# Minibinder substitutions against a Vibrio RiboL-PSP-HEPN domain-containing protein

The target was a RiboL-PSP-HEPN domain-containing protein from Vibrio.

Target sequence: MNKTPFIVTSGKNLLESSSYLLNHIDDGELTRNPNKLSFILTVAAAFEATINDAIVVWAHQRFPNSDYKRHASAFLSMNLMKKLDALGFLLSSGCFITDNESDVYQSLSKLVKLRNEVAHSKDFFTDANIEFHEHENGDVTFDLPKEVVSKVSKSALTTTKNRAIEIFEAVEHLFKVCNYDIEMSDSSLFKPL

Starting binder: SAYYRYTARFNVPEGAEIELEDIEVSAQLVGEDDDEDFELDDEEEDIMLRFAAEIARDWRRAR

In silico complex, binder last:
């Protein structure tokens, strides 16, 4: 007699929620958009849920119903990028590996870094007095504050809408592969062994 | 001794909206006796332009 497991899958709901947040990001107020930080947290949760759900399904398909949770748990203890590194080989029974040079992989790696920064978020802007120089020809010039410059490329707050779209599309792509909407052979995230 | 300096420039009449295309940002490696232009990559330039626009808009609104 086969037992049918009840597997709670949150990846789809989190991905849909992150899509809503993405539509409310714009670049008019780069550092003053709260939906940007919520988007990063939510889409990162969708990423992790998608991988964890795929690992549980994989274990359920390969081990006895009385024991599959133990085998899933062994992989679920890995950090997220290590799970991703193993995913291609695991899900394809060795026919494919995860391509860490692909654009999708790079976007997912960036997302993990941004998620970690948001989780430890601190204000990094200061109230610096900026000197504006008005010239006779109508030009206005000023120097960018050193604090902003030193942190700019690494701050989650400076994530642009275009970068956010790339990240969302990477997680959506992973979700589609894990749910068999895209064949692994047609995915740039994976390559033949 | 040497340090990186980023300078923004715009020319937008009072009452007009400051848009990203109105702003130029340049970068220099500033030394003791000479300054050397430093080329920003496309992502760095985009981020610097957006920060500069935010600062310029705040300044205009505060006047």

All structures and binding effects described here were predicted by computer, not measured.

## 1. R5Q + E43L + R57K

In the starting binder, the current lead at this point, strand residue R5 rested against target D143. On the helix, E43 formed a salt bridge with target R163, and R57 hydrogen-bonded to the backbone of target G28.

Under these substitutions, predicted binding was essentially unaffected, so they were not kept. Q5 and K57 found no stable partner, while L43 lay against target T160. The original polar contacts therefore looked dispensable.

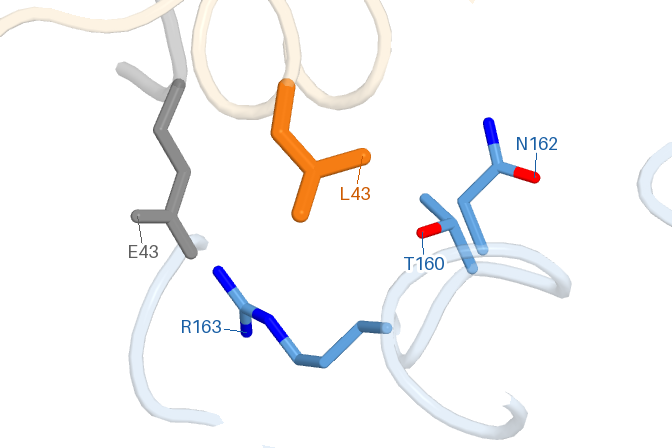
E43L beside target T160, N162 and R163, with the old side chain gray, the new one orange and target residues blue. Throughout, dashed lines are the polar contacts of just the one model drawn; the text goes by what most predictions agree on, which may be fewer bonds.

## 2. T7F + D46E

Binder T7, on the first strand, hydrogen-bonded to target D143, while helix residue D46 only grazed target T160.

The predicted effect, judged against the current lead, was neutral, and neither substitution was retained. F7 merely brushed the target strand at F142 to L144, so its ring probably buried little surface. The longer E46 reached target T160 but also approached the negative charge of target D27.

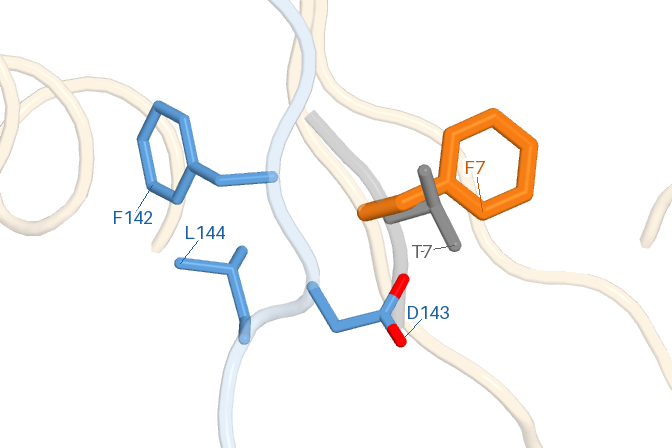
T7F with target F142, D143 and L144.

## 3. R50A + A56K

On the binder helix, R50 lay against target D27 and L30, forming a salt bridge with the former. A56 was just within reach of target F132 and F142.

The modelled complex stayed about as strong as before, so the lead stood. A50 still touched both partners without the salt bridge, and K56 bonded to target E134 and the backbone of target G138. The binder also shifted, with Y4 replacing Y6 as the backbone partner of target L144. Gains and losses may have cancelled.

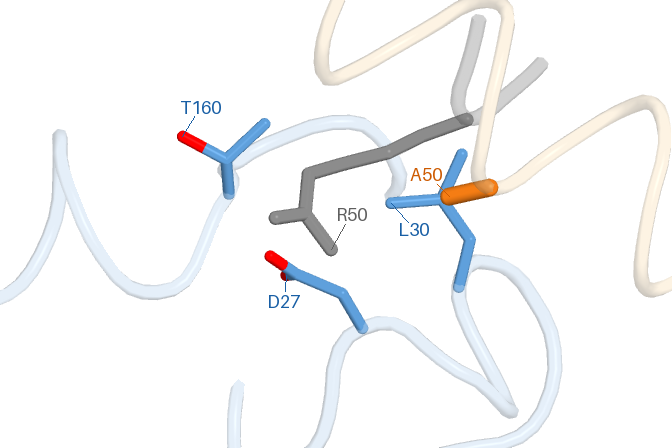
R50A with target D27, L30 and T160.

## 4. E43W + A52S

Binder E43 was paired by charge with target R163, and A52, further along the helix, lightly touched target F142 and L144.

Introducing these substitutions left predicted affinity about unchanged, and both were dropped. W43 lay against target R163, as aromatic rings often do with arginine, and S52 met target F142. Some neighboring hydrophobic contacts disappeared. Position 43 again appeared not to need an acid.

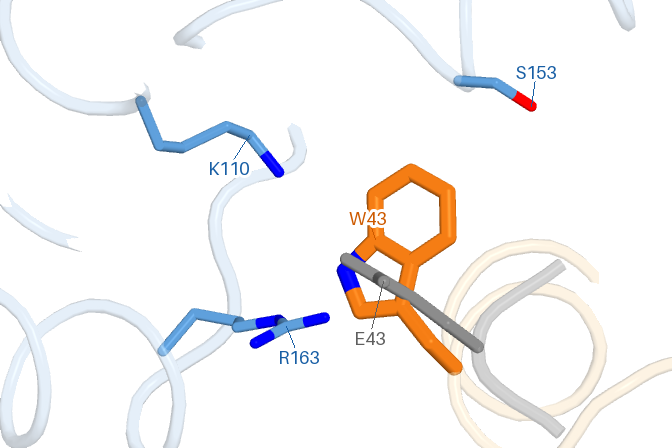
E43W with target K110, S153 and R163.

## 5. I47A + F51Y

Both positions lay on the hydrophobic face of the binder helix. I47 contacted target V152 and T158, and F51 sat among target F125, V148 and V152.

With this pair, engagement was expected to be preserved, and the lead stayed the same. A47 kept only target V152, while Y51 touched target F124, F125, L144 and V148. The patch apparently had room for a different arrangement of side chains.

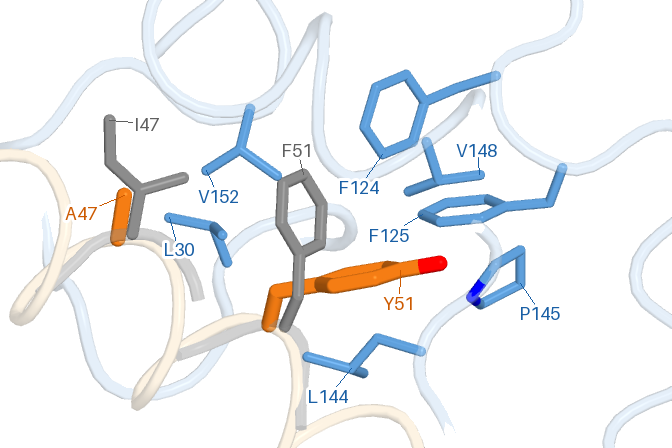
F51Y and I47A with target L30, F124, F125, L144, P145, V148 and V152.

## 6. R5Y + E54F

Binder R5 leaned on target D143, and helix residue E54 sat against target T31 and hydrogen-bonded to it.

Under these substitutions, computed binding was little different, so neither was adopted. Y5 extended to target P145, and F54 stayed against target T31 without a side-chain hydrogen bond. Binder D35 and F38 picked up target K146, but binder Y6 and M48 lost their packing with target L144, plausibly an even trade.

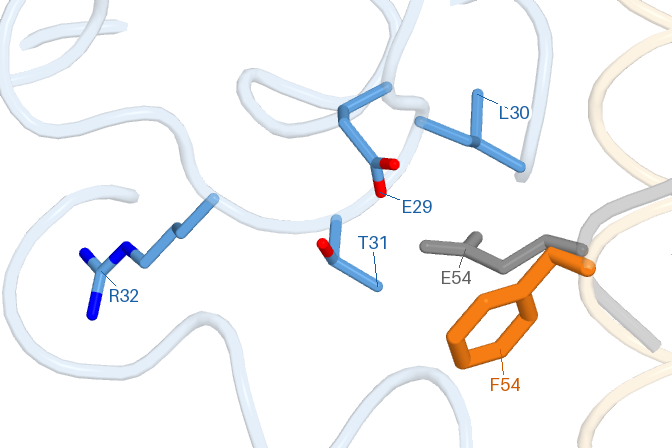
E54F with target E29, L30, T31 and R32.

## 7. R9K + D46I

Binder strand residue R9 lay across target D139 and T141, with a salt bridge to D139. D46 had only glancing contact with target T160.

The effect on predicted binding was neutral, leaving the lead in place. K9 kept both neighbors but lost the salt bridge, suggesting that this charge pair contributed little. I46 found no lasting contact to make use of its hydrophobic side chain.

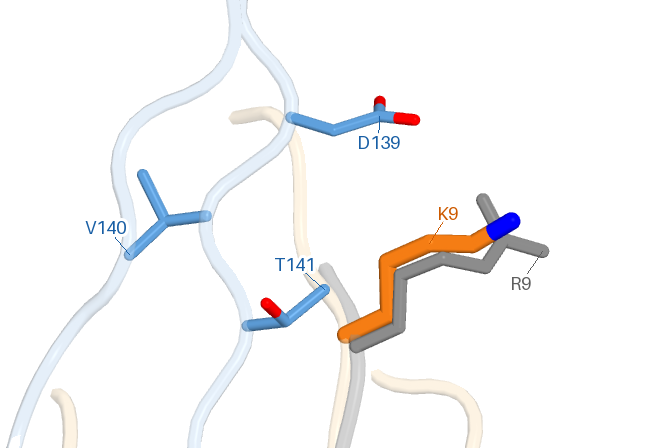
R9K with target D139, V140 and T141.

## 8. R5K + I55F + R63E

Binder R5 touched target D143, and helix residue I55 nestled among target I130, F132, F142 and P145. The C-terminal R63 formed a salt bridge with target E134.

The complex was predicted to hold much as before, and the set was discarded. K5 gained a salt bridge to target D143, F55 retained only target I130 and F142, and E63 faced the like charge of target E134. Repulsion at a chain end may have been cheap, or offset by new contacts from binder Y4 and Y6 to target K146.

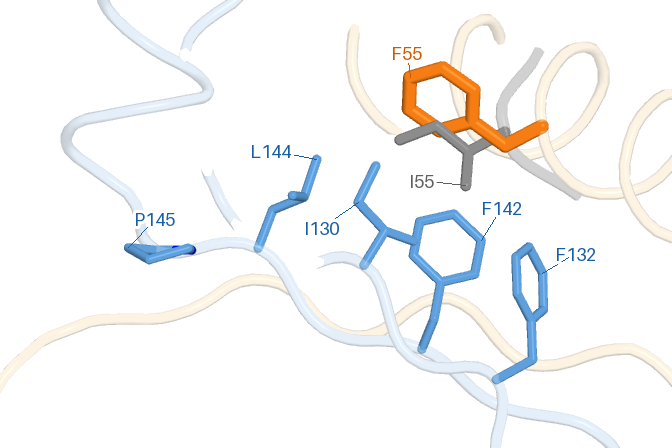
I55F with target I130, F132, F142, L144 and P145.

## 9. R50K + R57F

Both binder arginines faced one target loop, R50 contacting D27 and L30, and R57 bonding to the G28 backbone.

Introducing the pair made no clear difference to predicted affinity, so it was not carried forward. K50 preserved the salt bridge with target D27 but left target L30, and F57 had no persistent partner. As in mutant 1, the hydrogen bond from position 57 seemed expendable.

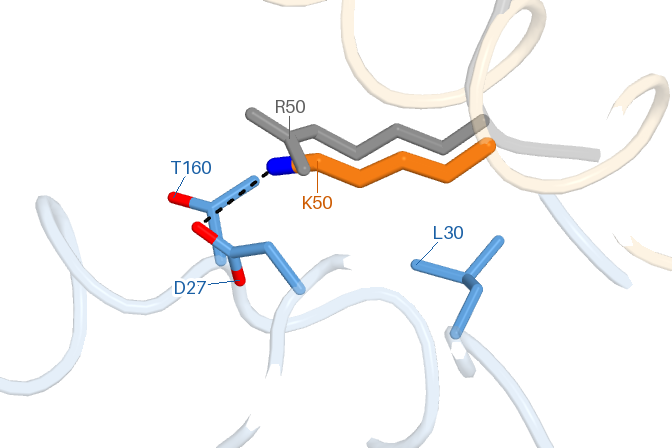
R50K with target D27, L30 and T160.

## 10. R5M + F51L + D58Y

Binder R5 met target D143, F51 occupied the patch of target F125, V148 and V152, and helix residue D58 formed a salt bridge with target R32.

Modelled engagement was preserved, and the lead was unchanged. M5 stretched along target D143 to P145, L51 made only faint contacts, and Y58 made no stable ones. Binder Y4 and Y6 again reached target K146, so a better-attached strand may have compensated for a looser helix.

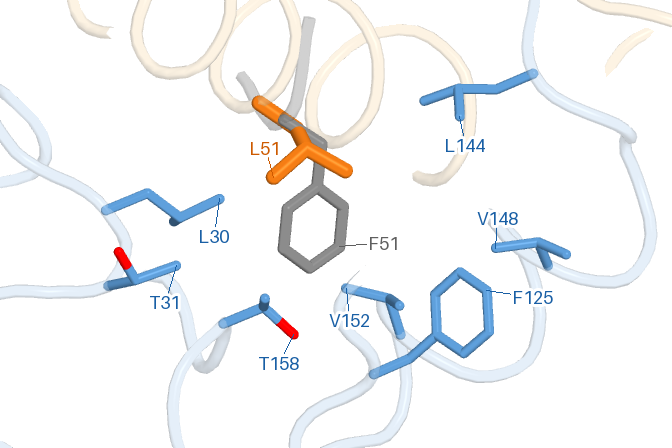
F51L with target L30, T31, F125, L144, V148, V152 and T158.

## 11. A2S + Y6F

Binder A2, in the N-terminal loop, had no regular target contact. Y6 paired its backbone with target L144 and set its ring against target L144 and V149.

Under A2S + Y6F, predicted binding was better, and this mutant became the current lead. S2 remained free, and F6 kept the tyrosine's contacts. Elsewhere, binder F38, E43 and E44 gained target K146, T160 and S153, respectively, while a few other contacts faded. Removing a hydroxyl beside hydrophobic residues may have eased burial, though the substitutions were not tested separately.

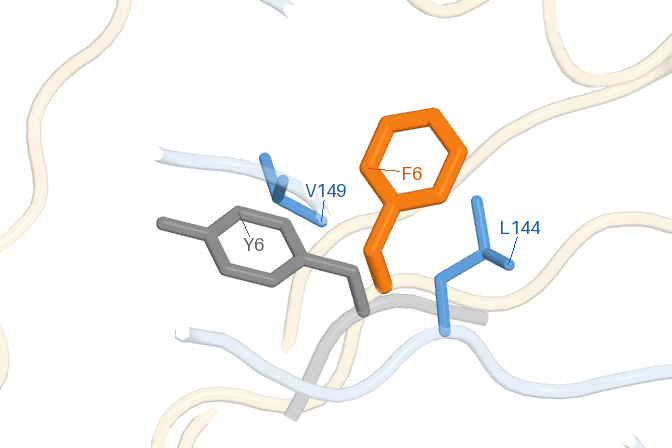
Y6F with target L144 and V149.

## 12. Y4F + R9T + F38N

In the current lead, strand residue Y4 touched target K146, and loop residue F38 touched target K146 and V149. R9 still had its salt bridge to target D139.

Judged against that lead, the predicted effect was neutral, and none was kept. F4 added target V149, N38 hydrogen-bonded to target K146, and T9 lay on target D139 and T141 without a charge pair. A polar residue seemed acceptable at 38, consistent with its lysine neighbor.

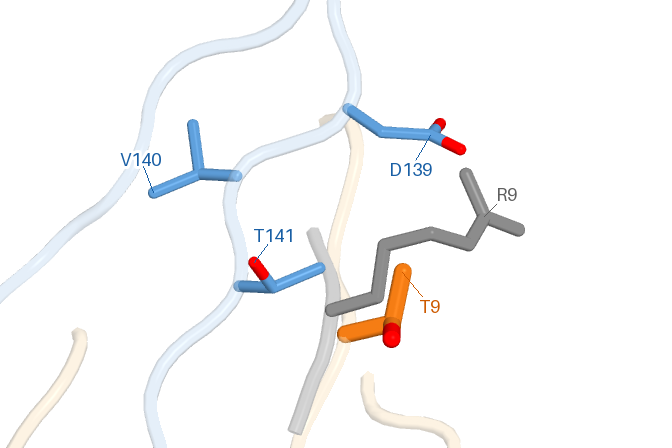
R9T with target D139, V140 and T141.

## 13. E43N + R50I + A52G

On the binder helix, E43 bonded to target T160 and R163. R50 touched target L30 and hydrogen-bonded to the backbone of target D27, and A52 sat against target F142.

The computed complex remained about as stable, so the lead stood. N43 kept both partners without the salt bridge, I50 retained only target L30, and G52 scarcely reached target F142. The binder strand slid, bringing S2 alongside target K146 and breaking the backbone pairing of F6 and A8. New pairing possibly made up for the old.

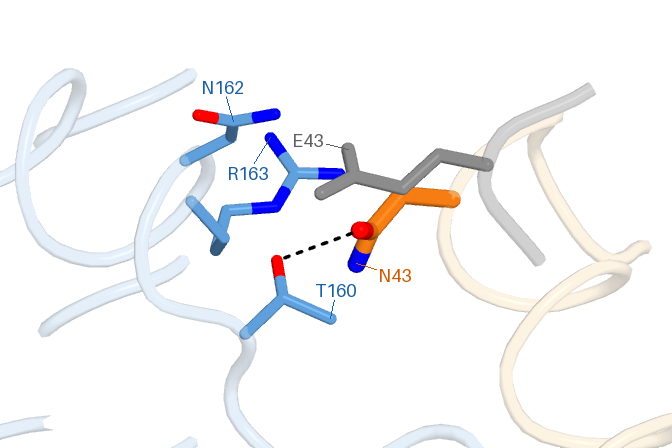
E43N with target T160, N162 and R163.

## 14. D37S + E54Y + R63K

Binder loop residue D37 had no settled partner. E54 hydrogen-bonded to the backbone of target L30 and T31 and to the T31 side chain, while R63 paired with target E134.

Introducing these substitutions decreased predicted affinity, and they were rejected. S37 stayed free and K63 kept the salt bridge, but the binder shifted and Y54 lay against target F125. Binder F38, E43 and E44 also lost contacts. Losing the loop anchor at 54 was a plausible cause, though unproven: phenylalanine there had been tolerated in mutant 6, where it stayed beside target T31.

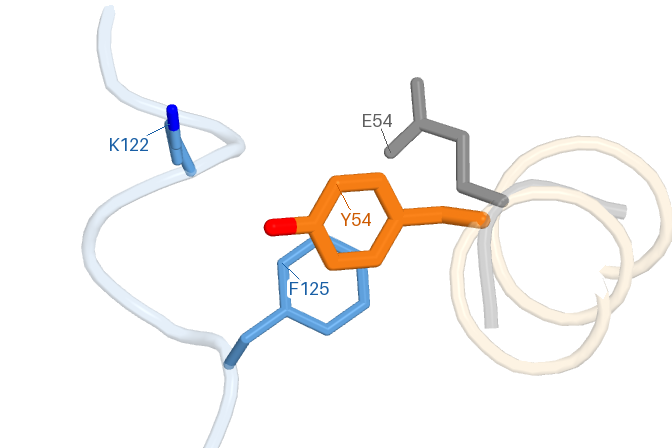
E54Y with target K122 and F125, the old binder laid onto the new pose.

## 15. R9M + F38D

Binder R9 contacted target D139 and T141, including the salt bridge, and F38 rested on target K146 and V149.

With these substitutions, engagement was expected to be enhanced, and the mutant became the current lead. M9 only skimmed target D139. D38 sat against target K146, a compatible charge, although no salt bridge was seen. The strand slid, so that binder S2 paired with target K146 and binder F6 and A8 left their former backbone partners. Similar slides in mutants 3 and 13 had brought no gain, so the shift alone did not explain the result.

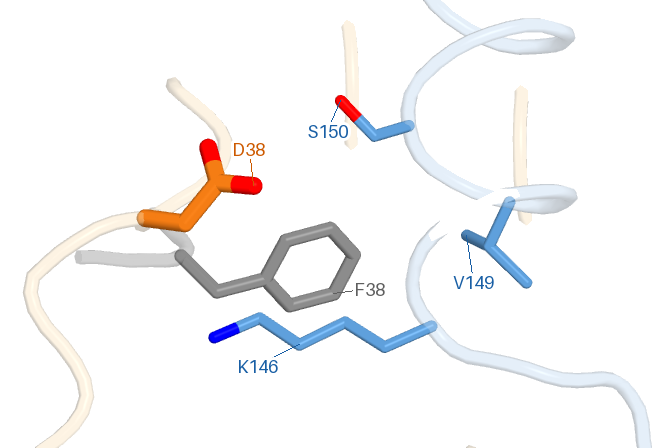
F38D with target K146, V149 and S150.

## 16. F10Y + E44K + D46E

Binder strand residue F10 touched target V140. On the helix, E44 contacted target S153 and formed a salt bridge with target K154, while D46 had no consistent partner.

Under this combination, predicted binding was better, making it the current lead. Y10 stayed on target V140, K44 kept target S153 but lost the salt bridge, and E46 remained free. The contacts did not explain the gain. Glutamate favors helices more than aspartate does, but D46E had brought no benefit alongside T7F in mutant 2.

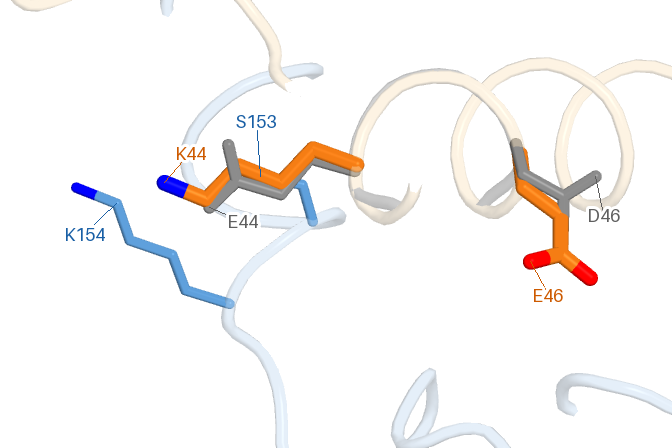
E44K and D46E with target S153 and K154.

## 17. A8V + K44D

In the shifted strand, binder A8 paired its backbone with target V140. Binder K44 lay against target S153.

The predicted effect relative to the current lead was neutral, and neither was kept. V8 retained the pairing and added side-chain contact with target V140 and F142, while D44 formed salt bridges with target K154 and R163. Binder M9 and A52 lost contacts, perhaps offsetting those additions.

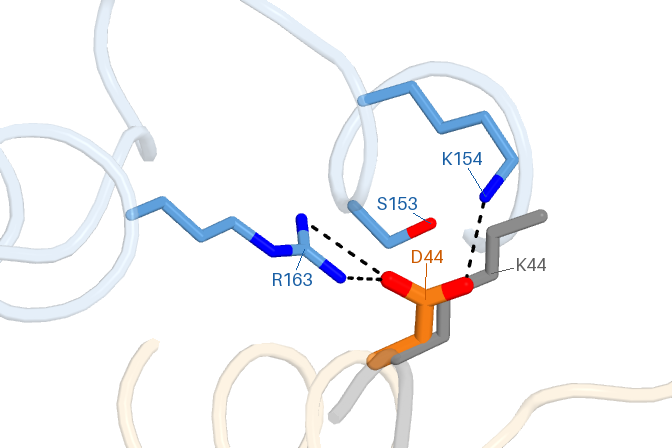
K44D with target S153, K154 and R163.

## 18. S26E + K44D

Binder S26, on the second strand, had no enduring target contact, and K44 touched target S153.

Owing to this pair, the modelled complex weakened, and the lead was retained. E26 made no stable contact, and D44 again bridged to target K154 and R163. S26E may have burdened an already acidic binder, or K44D may have carried a cost that A8V masked in mutant 17. The contacts could not distinguish these explanations.

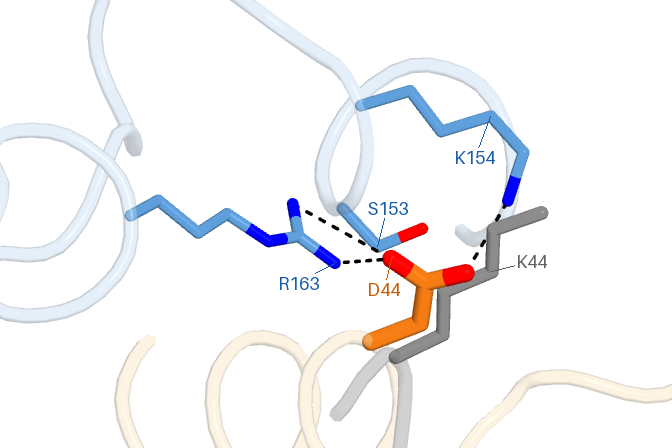
K44D beside target S153, K154 and R163.

## The final design and what the predictions favored

The best design was mutant 16, carrying A2S + Y6F + R9M + F10Y + F38D + E44K + D46E. Its predicted binding was far better than that of the starting binder, and its interface was modelled with confidence.

Final binder: SSYYRFTAMYNVPEGAEIELEDIEVSAQLVGEDDDEDDELDDEKEEIMLRFAAEIARDWRRAR

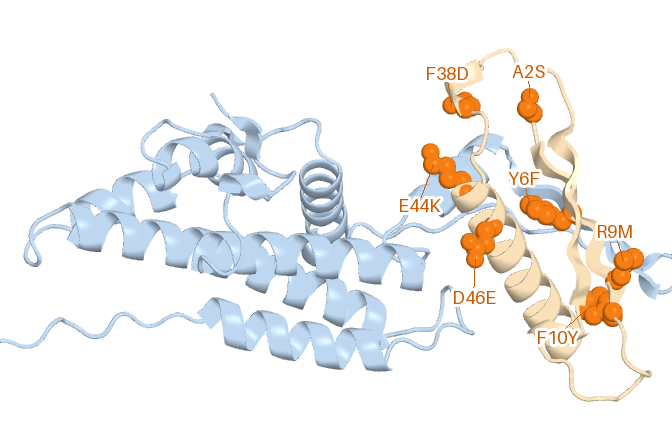
The whole final complex, with the target pale blue, the binder pale orange and side chains that differ from the start as orange spheres.

The predictions favored a binder strand paired along the target's V140 to K146 stretch. In the final design, binder S2, Y4, F6 and A8 bonded through their backbones to target K146, L144, F142 and V140, respectively. Aromatic residues at 4, 6 and 10 covered the nearby hydrophobic side chains, and a small acid at 38 was compatible with target K146.

Beside that strand, the models favored a hydrophobic helix face, with binder M48 and F51 over target V149, L144 and V152, and binder I55 and W59 over target I130, F132, F142 and V140. Exact side-chain size seemed flexible at 47, 51 and 55. Binder E54 supplied hydrogen bonds to the target's L30 and T31 loop, and looked worth keeping.

The predictions gave little reason to chase peripheral salt bridges: those from binder positions 9, 43, 50, 58 and 63 were each lost in some mutant without a net penalty, and restoring one at 44 never accompanied a gain. The combinations to avoid were D37S + E54Y + R63K, which pulled position 54 off its loop, and S26E + K44D, which added negative charge.